Engineer: What surface does this minibinder cover on its target, a flagellar protein from Candidatus Marinimicrobia?

The target sequence is: MDQVRSVPRTGSPGAVTDTRPASDVTPFSEILGNKIKESDGLKFSAHAVRRLDDRGIMLSQNELSRLESGVQKMVDKGAQSSLLLMDDNAYIVSVKNRTVITAMDMQAARENVFTNIDSVAFL

The starting binder is: SENIIDFIFEFLEEFNISDEERKEITELLRLFIRTGGTLIIILDDNSITIEFGGIRIEFPKKN

Modelled complex:
């Protein structure tokens, strides 16, 4: 019955069709530690980690791979700063640094002004 | 889904696209929604490019 940091177990997009026992997932900070040890991997800023933790967003290995692949595609297009949209979340990524700068849900993204990005990808 | 289409057009509203360009983009978005994959928008100094499945639509930026 332990709560992941400020994460409601209900209302997660992953639980919309049926009840999922996904409340005991690995904390995202631990996942980041493992990814940092892999060279050329996608990095997450402290701010992005806090935003994901606050919203209870736990990226699976599949979701991390999709983000990494998306960033690589933006590298191939010569992008430097991208907005990546995956599922119901938005990620601002410094493609130059391969670093997720912040994360937000789609509602917050629709209310934001994105003035310093040069590309958008829908994954 | 419709949230993605709405988001794309709300995002593109900053660039004052024409009705004709909007029709072209809508057709590409419907293909994207039907088939999945990755849709990319590139914002250059003078143009906007939308890419999906090897299809590219490029149009000039307007004030």
């Amino acid at each position: 019955m332990d709560q992941v940091r400020s994460v409601p177990r209900t209302g997660s997009p992953g639980a919309v069709t049926d009840t999922r026992p996904a409340s005991d997932v690995t904390p995202f900070s631990e996942i980041l530690g493992n990814k940092i040890k892999e060279s050329d991997g996608l990095k997450f800023s402290a701010h992005a980690v806090r935003r994901l933790d606050d919203r209870g967003i736990m990226l699976s290995q599949n979701e991390l791979s999709r983000l990494e692949s998306g960033v690589q595609k933006m590298v191939d297009k010569g992008a430097q700063s991208s907005l990546l949209l995956m599922d119901d979340n938005a990620y601002i990524v410094s493609v130059k640094n391969r670093t997720v700068i912040t994360a937000m849900d789609m509602q917050a993204a629709r209310e934001n002004v994105f003035t310093n990005i040069d590309s958008v990808a829908f994954l | 889904s419709e949230n993605i289409i709405d988001f794309i057009f709300e995002f593109l509203e900053e660039f004052n696209i024409s009705d004709e360009e909007r029709k072209e983009i809508t057709e590409l978005l419907r293909l994207f929604i039907r088939t999945g994959g990755t849709l990319i928008i590139i914002l250059d100094d003078n143009s906007i490019t939308i890419e999906f499945g090897g299809i590219r639509i490029e149009f000039p930026k307007k004030n």

Analyst: It covers an exposed strand edge and the neighboring helices. The binder's first strand forms backbone hydrogen bonds with target Asp118, Val120 and Phe122, and its first helix lies on a hydrophobic patch that includes target Leu85, Met106 and Phe122. All structures and binding changes here are computed, with no measurement to confirm them.

Engineer: Take methionine in place of binder Phe7, valine in place of Ile8 and phenylalanine in place of Leu43. Phe7 spans that patch and reaches target Leu83, Ala109 and Arg110; Ile8 meets target Phe122, and Leu43 target Asp118. Judge this design: does binding drop?

Analyst: No, predicted binding climbs sharply. Met7 keeps target Leu85, Met106 and Arg110, Val8 still meets Phe122, and Phe43 retains the backbone bond while adding target Ser119. Binder Phe11 shifts from target Ile117 to Leu83. Flexible methionine may fit better, or the new ring may cover more strand, but their effects cannot be separated. This becomes the parent sequence, the one further mutations build on.

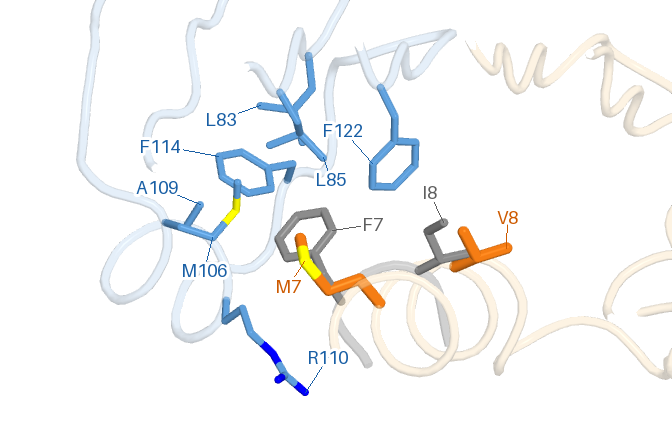
Methionine in place of Phe7 and valine in place of Ile8, old side chains gray and new orange, with target residues including Leu85, Met106 and Phe122 in blue. Each close-up shows one of several predicted models, with close polar atoms joined by dashes; the description keeps to bonds found in a majority of the models.

Engineer: Binder Val8 touches target Phe122, Phe11 touches target Leu83 and Val120, and Thr38 hydrogen-bonds to target Lys73. Could leucine in place of Val8, alanine in place of Phe11 and serine in place of Thr38 cost some grip?

Analyst: Yes, the predicted grip loosens greatly. No reliable bound structure emerges, so I can only suspect that alanine leaves a hydrophobic space unfilled.

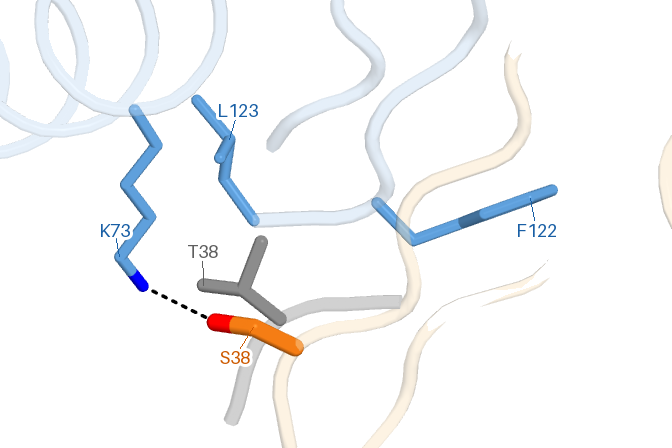
Serine in place of Thr38, with target Lys73, Phe122 and Leu123.

Engineer: Binder Met7 rests on the hydrophobic patch, and Glu10 forms a salt bridge with target Arg110. True or false: lysine in place of Met7 and histidine in place of Glu10 change the parent sequence's binding very little.

Analyst: False; modelled binding deteriorates. Lys7 only grazes target Met106 and Phe122, and His10 hardly reaches Arg110. A charge on a greasy surface and the lost salt bridge could both contribute.

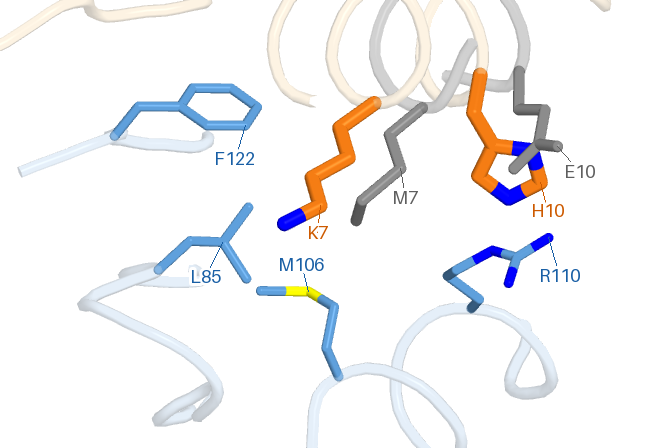
Lysine in place of Met7 and histidine in place of Glu10, with target Met106, Arg110 and Phe122.

Engineer: Binder Phe11 lies against target Leu83 and Val120, while Glu27, in the second helix, has no lasting target contact. True or false: leucine in place of Phe11 and arginine in place of Glu27 would favor binding.

Analyst: True, by prediction, and both mutations join the parent sequence. Leu11 keeps only Val120, and Arg27 stays off the target. Leucine may fit more easily while remaining hydrophobic, but the contacts do not explain the gain.

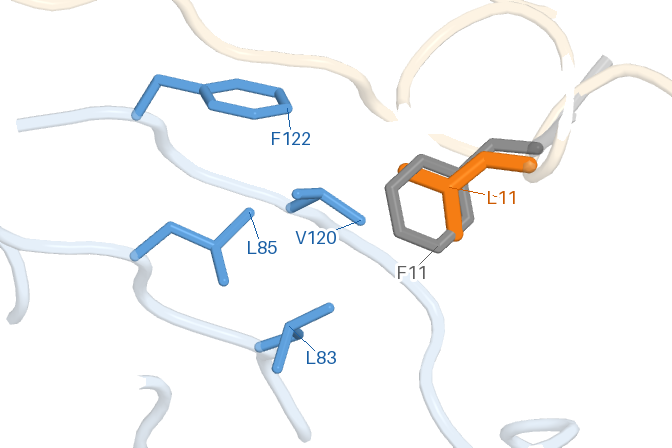
Leucine in place of Phe11, with target Leu83, Leu85, Val120 and Phe122.

Engineer: Consider aspartate in place of Met7, leucine in place of Thr38 and tryptophan in place of Leu39. Met7 covers the patch, Thr38 bonds to target Lys73, and Leu39 holds target Phe122 through backbone and side chain. Does binding drop?

Analyst: Yes, it is predicted to drop steeply, and the binder cannot be placed with confidence. Burying aspartate is probably costly, and tryptophan may crowd the paired strands.

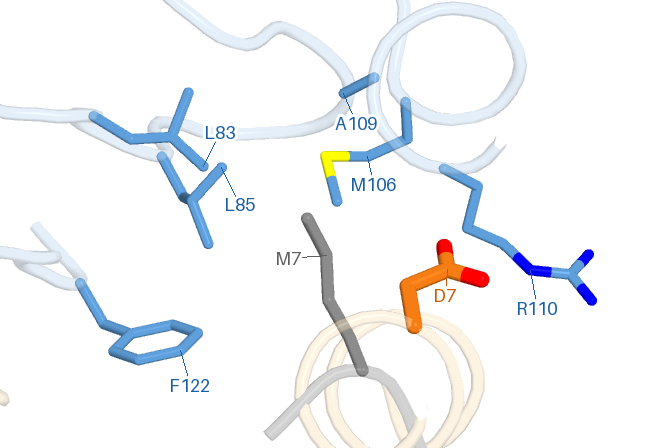
Aspartate in place of Met7, with target Leu85, Met106 and Arg110.

Engineer: Binder Ile5 makes no regular target contact, and Ile42, on the first strand, leans on target Lys77. Could valine in place of Ile5 and leucine in place of Ile42 weaken the grip?

Analyst: No, the computed grip stays about as before. Val5 remains off the interface and Leu42 still meets Lys77, suggesting that a similar aliphatic shape suffices. Neither mutation is kept.

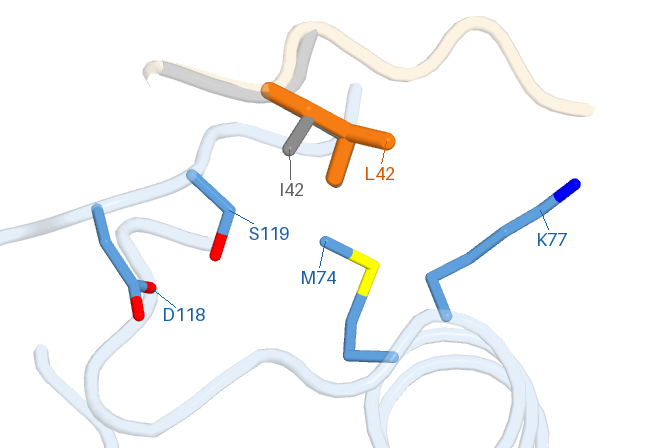
Leucine in place of Ile42, with target Met74, Lys77, Asp118 and Ser119.

Engineer: Binder Thr38 bonds to target Lys73 from a loop, while Ile57, in the third strand, has no steady target partner. True or false: isoleucine in place of Thr38 and valine in place of Ile57 change binding very little.

Analyst: True, as modelled, so the parent sequence stands. Ile38 nestles against target Lys73 and Leu123, binder Ile40 also reaches Lys73, and Val57 stays clear. The added packing may offset the lost hydrogen bond.

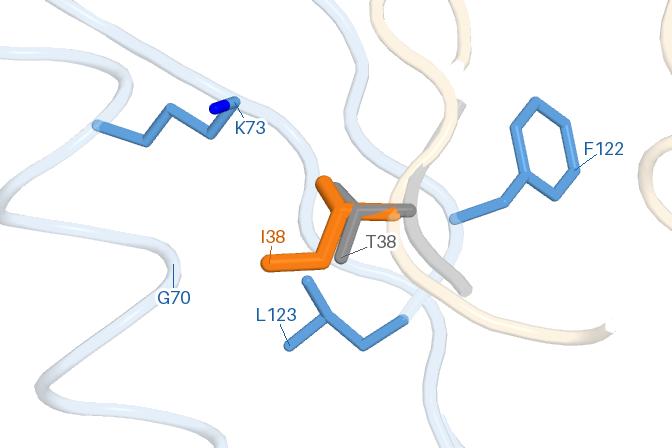
Isoleucine in place of Thr38, with target Gly70, Lys73 and Leu123.

Engineer: Binder Thr38, Ile40 and Ile42 meet target Lys73, Met74 and Lys77, respectively. True or false: glutamate in place of Thr38, with leucine in place of both Ile40 and Ile42, would favor binding.

Analyst: False; predicted binding is essentially unaffected, and nothing carries forward. Glu38 forms a salt bridge with Lys73 and touches target Leu123, Leu40 adds target Lys77 and Ala121, and Leu42 keeps Lys77. Water competes for exposed charges, which may limit the bridge's value.

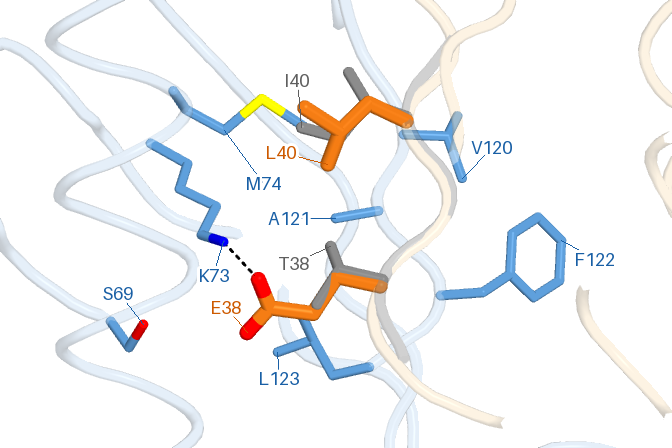
Leucine in place of Ile40 and glutamate in place of Thr38, with target Lys73, Met74 and Ala121.

Engineer: Binder Glu10 pairs with target Arg110, Glu13 has no stable target contact, and Thr38 bonds to target Lys73. Judge arginine in place of both Glu10 and Glu13, plus glutamate in place of Thr38: does binding drop?

Analyst: Yes, computed binding drops a long way. Arg10 bonds to Arg110's backbone, but the salt bridge is gone. Arg13 skims target Val113, Glu38 pairs with Lys73, and binder Asn3 settles against Arg110. Since Glu38 is tolerated in the previous design, the added positive charge near Arg110 is the likelier cause.

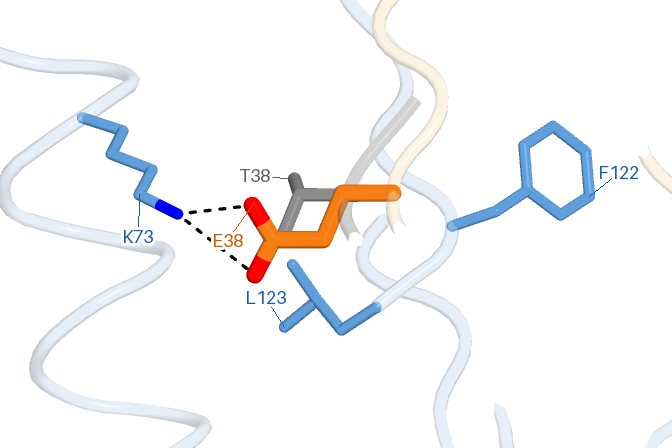
Glutamate in place of Thr38, with target Lys73, Phe122 and Leu123.

Engineer: Binder Ile4 and Leu39 both press against target Phe122. Could valine in place of Ile4 and alanine in place of Leu39 cost some grip?

Analyst: Yes, the expected grip loosens severely. Both still touch Phe122, the backbone bond survives, and Val4 adds target Leu85 and Met106. However, binder Leu11 loses target Val120, and binder Ile33 takes over from Phe32 against Phe122. The smaller side chains may unsettle the packing around that ring.

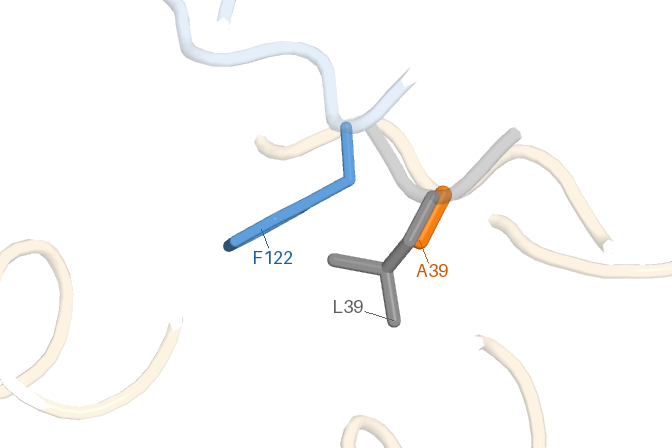
Alanine in place of Leu39, with target Phe122.

Engineer: Binder Thr38 meets target Lys73, Ile40 meets target Met74, and loop residue Gly53 has no persistent target contact. True or false: glutamate in place of Thr38, leucine in place of Ile40 and arginine in place of Gly53 change binding very little.

Analyst: True in the prediction, and the parent sequence stays. Glu38 bridges to Lys73 and hydrogen-bonds to target Ser69, Leu40 adds target Lys73 and Ala121, and Arg53 finds no steady partner. Extra contacts along this edge again seem to buy little.

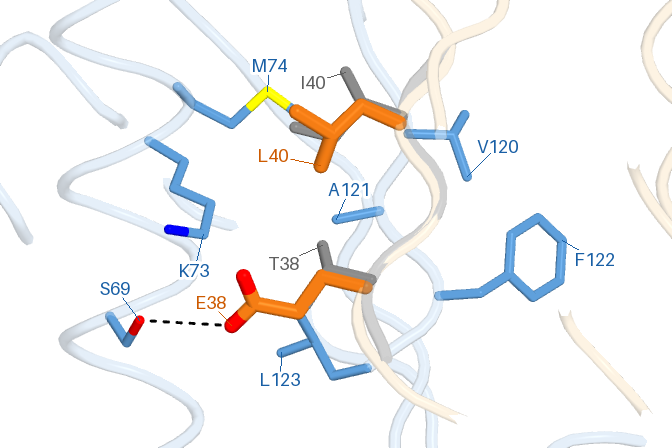
Leucine in place of Ile40 and glutamate in place of Thr38, with target Ser69, Lys73 and Met74.

Engineer: Binder Leu39 pairs with target Phe122, and Ile40 rests on target Met74. True or false: tyrosine in place of Leu39 and alanine in place of Ile40 would favor binding.

Analyst: False; they are predicted to disfavor it strongly, leaving no trustworthy bound arrangement. Tyrosine may be too bulky beside Phe122, echoing the tryptophan design, while alanine offers Met74 less surface.

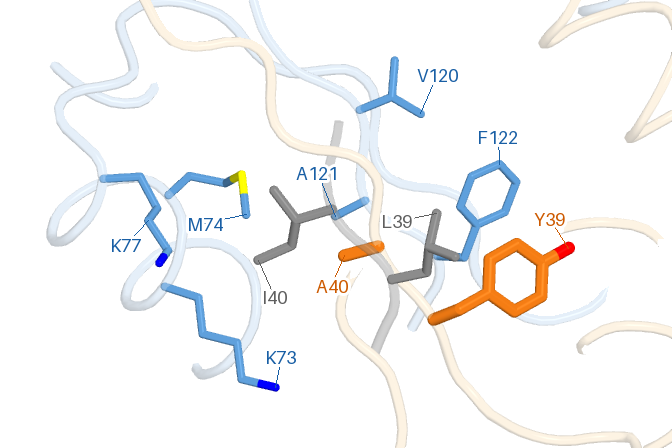
Alanine in place of Ile40 and tyrosine in place of Leu39, with target Met74, Ala121 and Phe122.

Engineer: Binder Leu11 touches target Val120, Ile41 bonds to that residue's backbone, and Phe43 covers target Asp118 and Ser119. Judge tyrosine in place of Leu11, valine in place of Ile41 and serine in place of Phe43: does binding drop?

Analyst: Yes, modelled binding drops heavily. Val41 and Ser43 keep their backbone bonds, but Tyr11 has no steady target contact and the packing at position 43 disappears. Strand pairing apparently needs side-chain support.

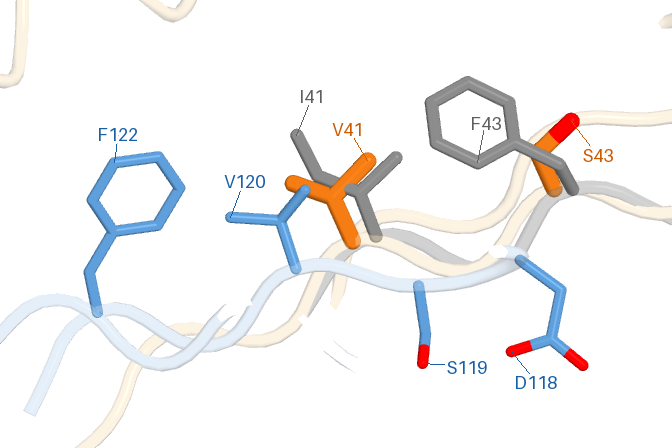
Valine in place of Ile41 and serine in place of Phe43, with target Asp118, Ser119 and Val120.

Engineer: Binder Asp6 just brushes target Arg110. Ile42 leans on target Lys77, which forms a salt bridge with Glu51 in the binder's second strand. Could glutamate in place of Asp6, alanine in place of Ile42 and leucine in place of Glu51 loosen the grip?

Analyst: Yes, the predicted grip is far weaker. Glu6 gains a salt bridge to Arg110, but Ala42 leaves Lys77, and Leu51 touches that lysine without balancing its charge. The losses around Lys77 probably outweigh the gain.

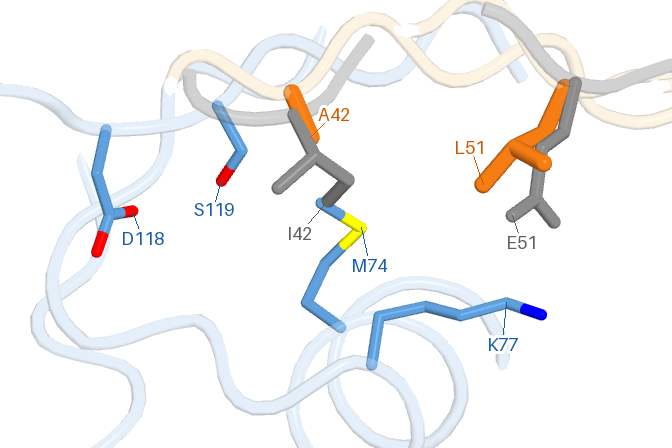
Alanine in place of Ile42 and leucine in place of Glu51, with target Met74, Lys77 and Asp118.

Engineer: Binder Leu39 holds target Phe122, Phe43 covers target Asp118 and Ser119, and Glu51 pairs with target Lys77. True or false: tyrosine in place of Leu39, serine in place of Phe43 and aspartate in place of Glu51 change binding very little.

Analyst: False; computed binding deteriorates greatly, with no dependable structure to inspect. Tyr39 and Ser43 each appear in another much weaker design, so both are suspects, though the shorter acid may also matter.

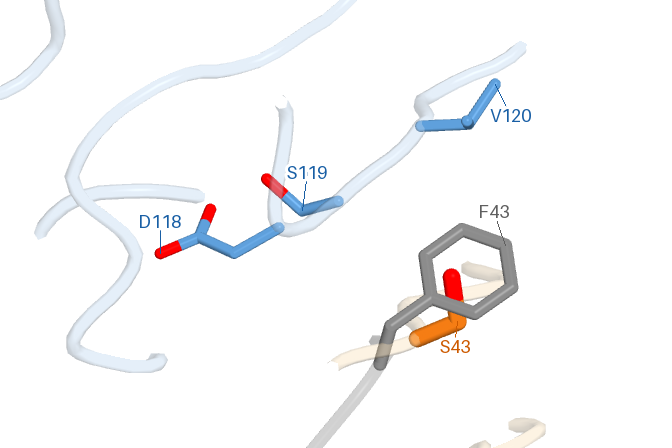
Serine in place of Phe43, laid onto the earlier design's pose, with target Asp118, Ser119 and Val120.

Engineer: Binder Asn3 lightly touches target Arg110, and Ile41 bonds to the backbone of target Val120. True or false: tryptophan in place of Asn3 and tyrosine in place of Ile41 would favor binding.

Analyst: False; binding is expected to suffer badly, and the binder's placement becomes uncertain. A large ring in the middle of the strand might obstruct pairing, but tryptophan could share the blame.

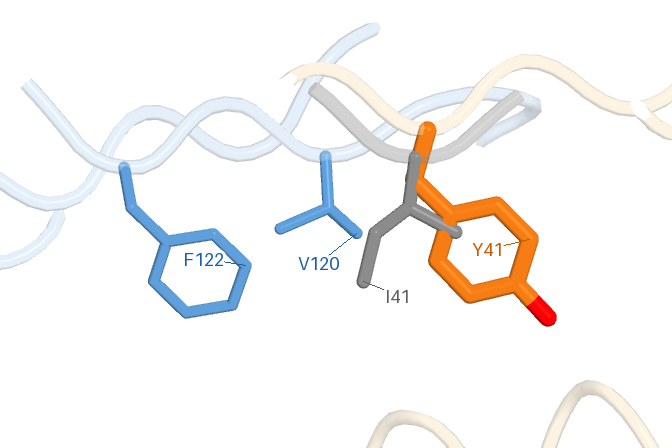
Tyrosine in place of Ile41, with target Val120 and Phe122.

Engineer: Which design comes out best overall?

Analyst: The one carrying Met7, Val8, Leu11, Arg27 and Phe43. It has a confidently modelled interface and is predicted to bind far better than the starting binder.

Its sequence is: SENIIDMVFELLEEFNISDEERKEITRLLRLFIRTGGTLIIIFDDNSITIEFGGIRIEFPKKN

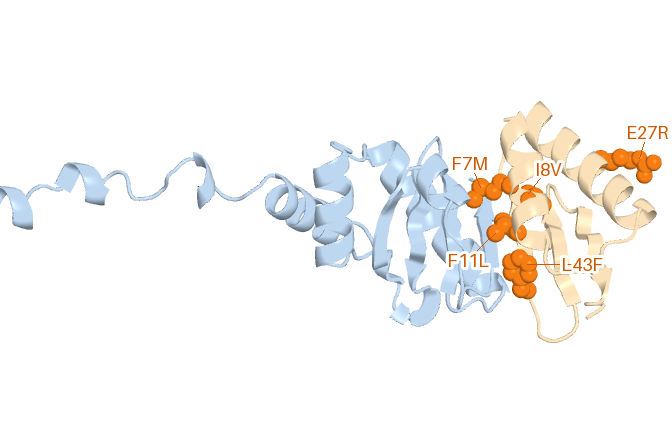
The whole final complex, target pale blue and binder pale orange, with side chains that differ from the start as orange spheres.

Engineer: What does this target want from a binder?

Analyst: The predictions favor a strand whose positions 39, 41 and 43 pair with target Phe122, Val120 and Asp118, carrying leucine, isoleucine and phenylalanine. They favor hydrophobic binder residues Ile4, Val8 and Phe32 around target Phe122, with medium-sized Met7 on the patch and Leu11 on target Val120. At the margins, they favor binder Glu10 facing target Arg110, and Glu51 plus isoleucine or leucine at 42 facing target Lys77. Binder positions 38 and 40 accept some variation without clear gain.

Because the mutations come in groups, individual preferences remain inferences. With that caution, the predictions argue against charge at binder position 7, arginine at 10, aromatic bulk at 39 or 41, losing the glutamate at 51, and trimming the interface's hydrophobic side chains to alanine or serine.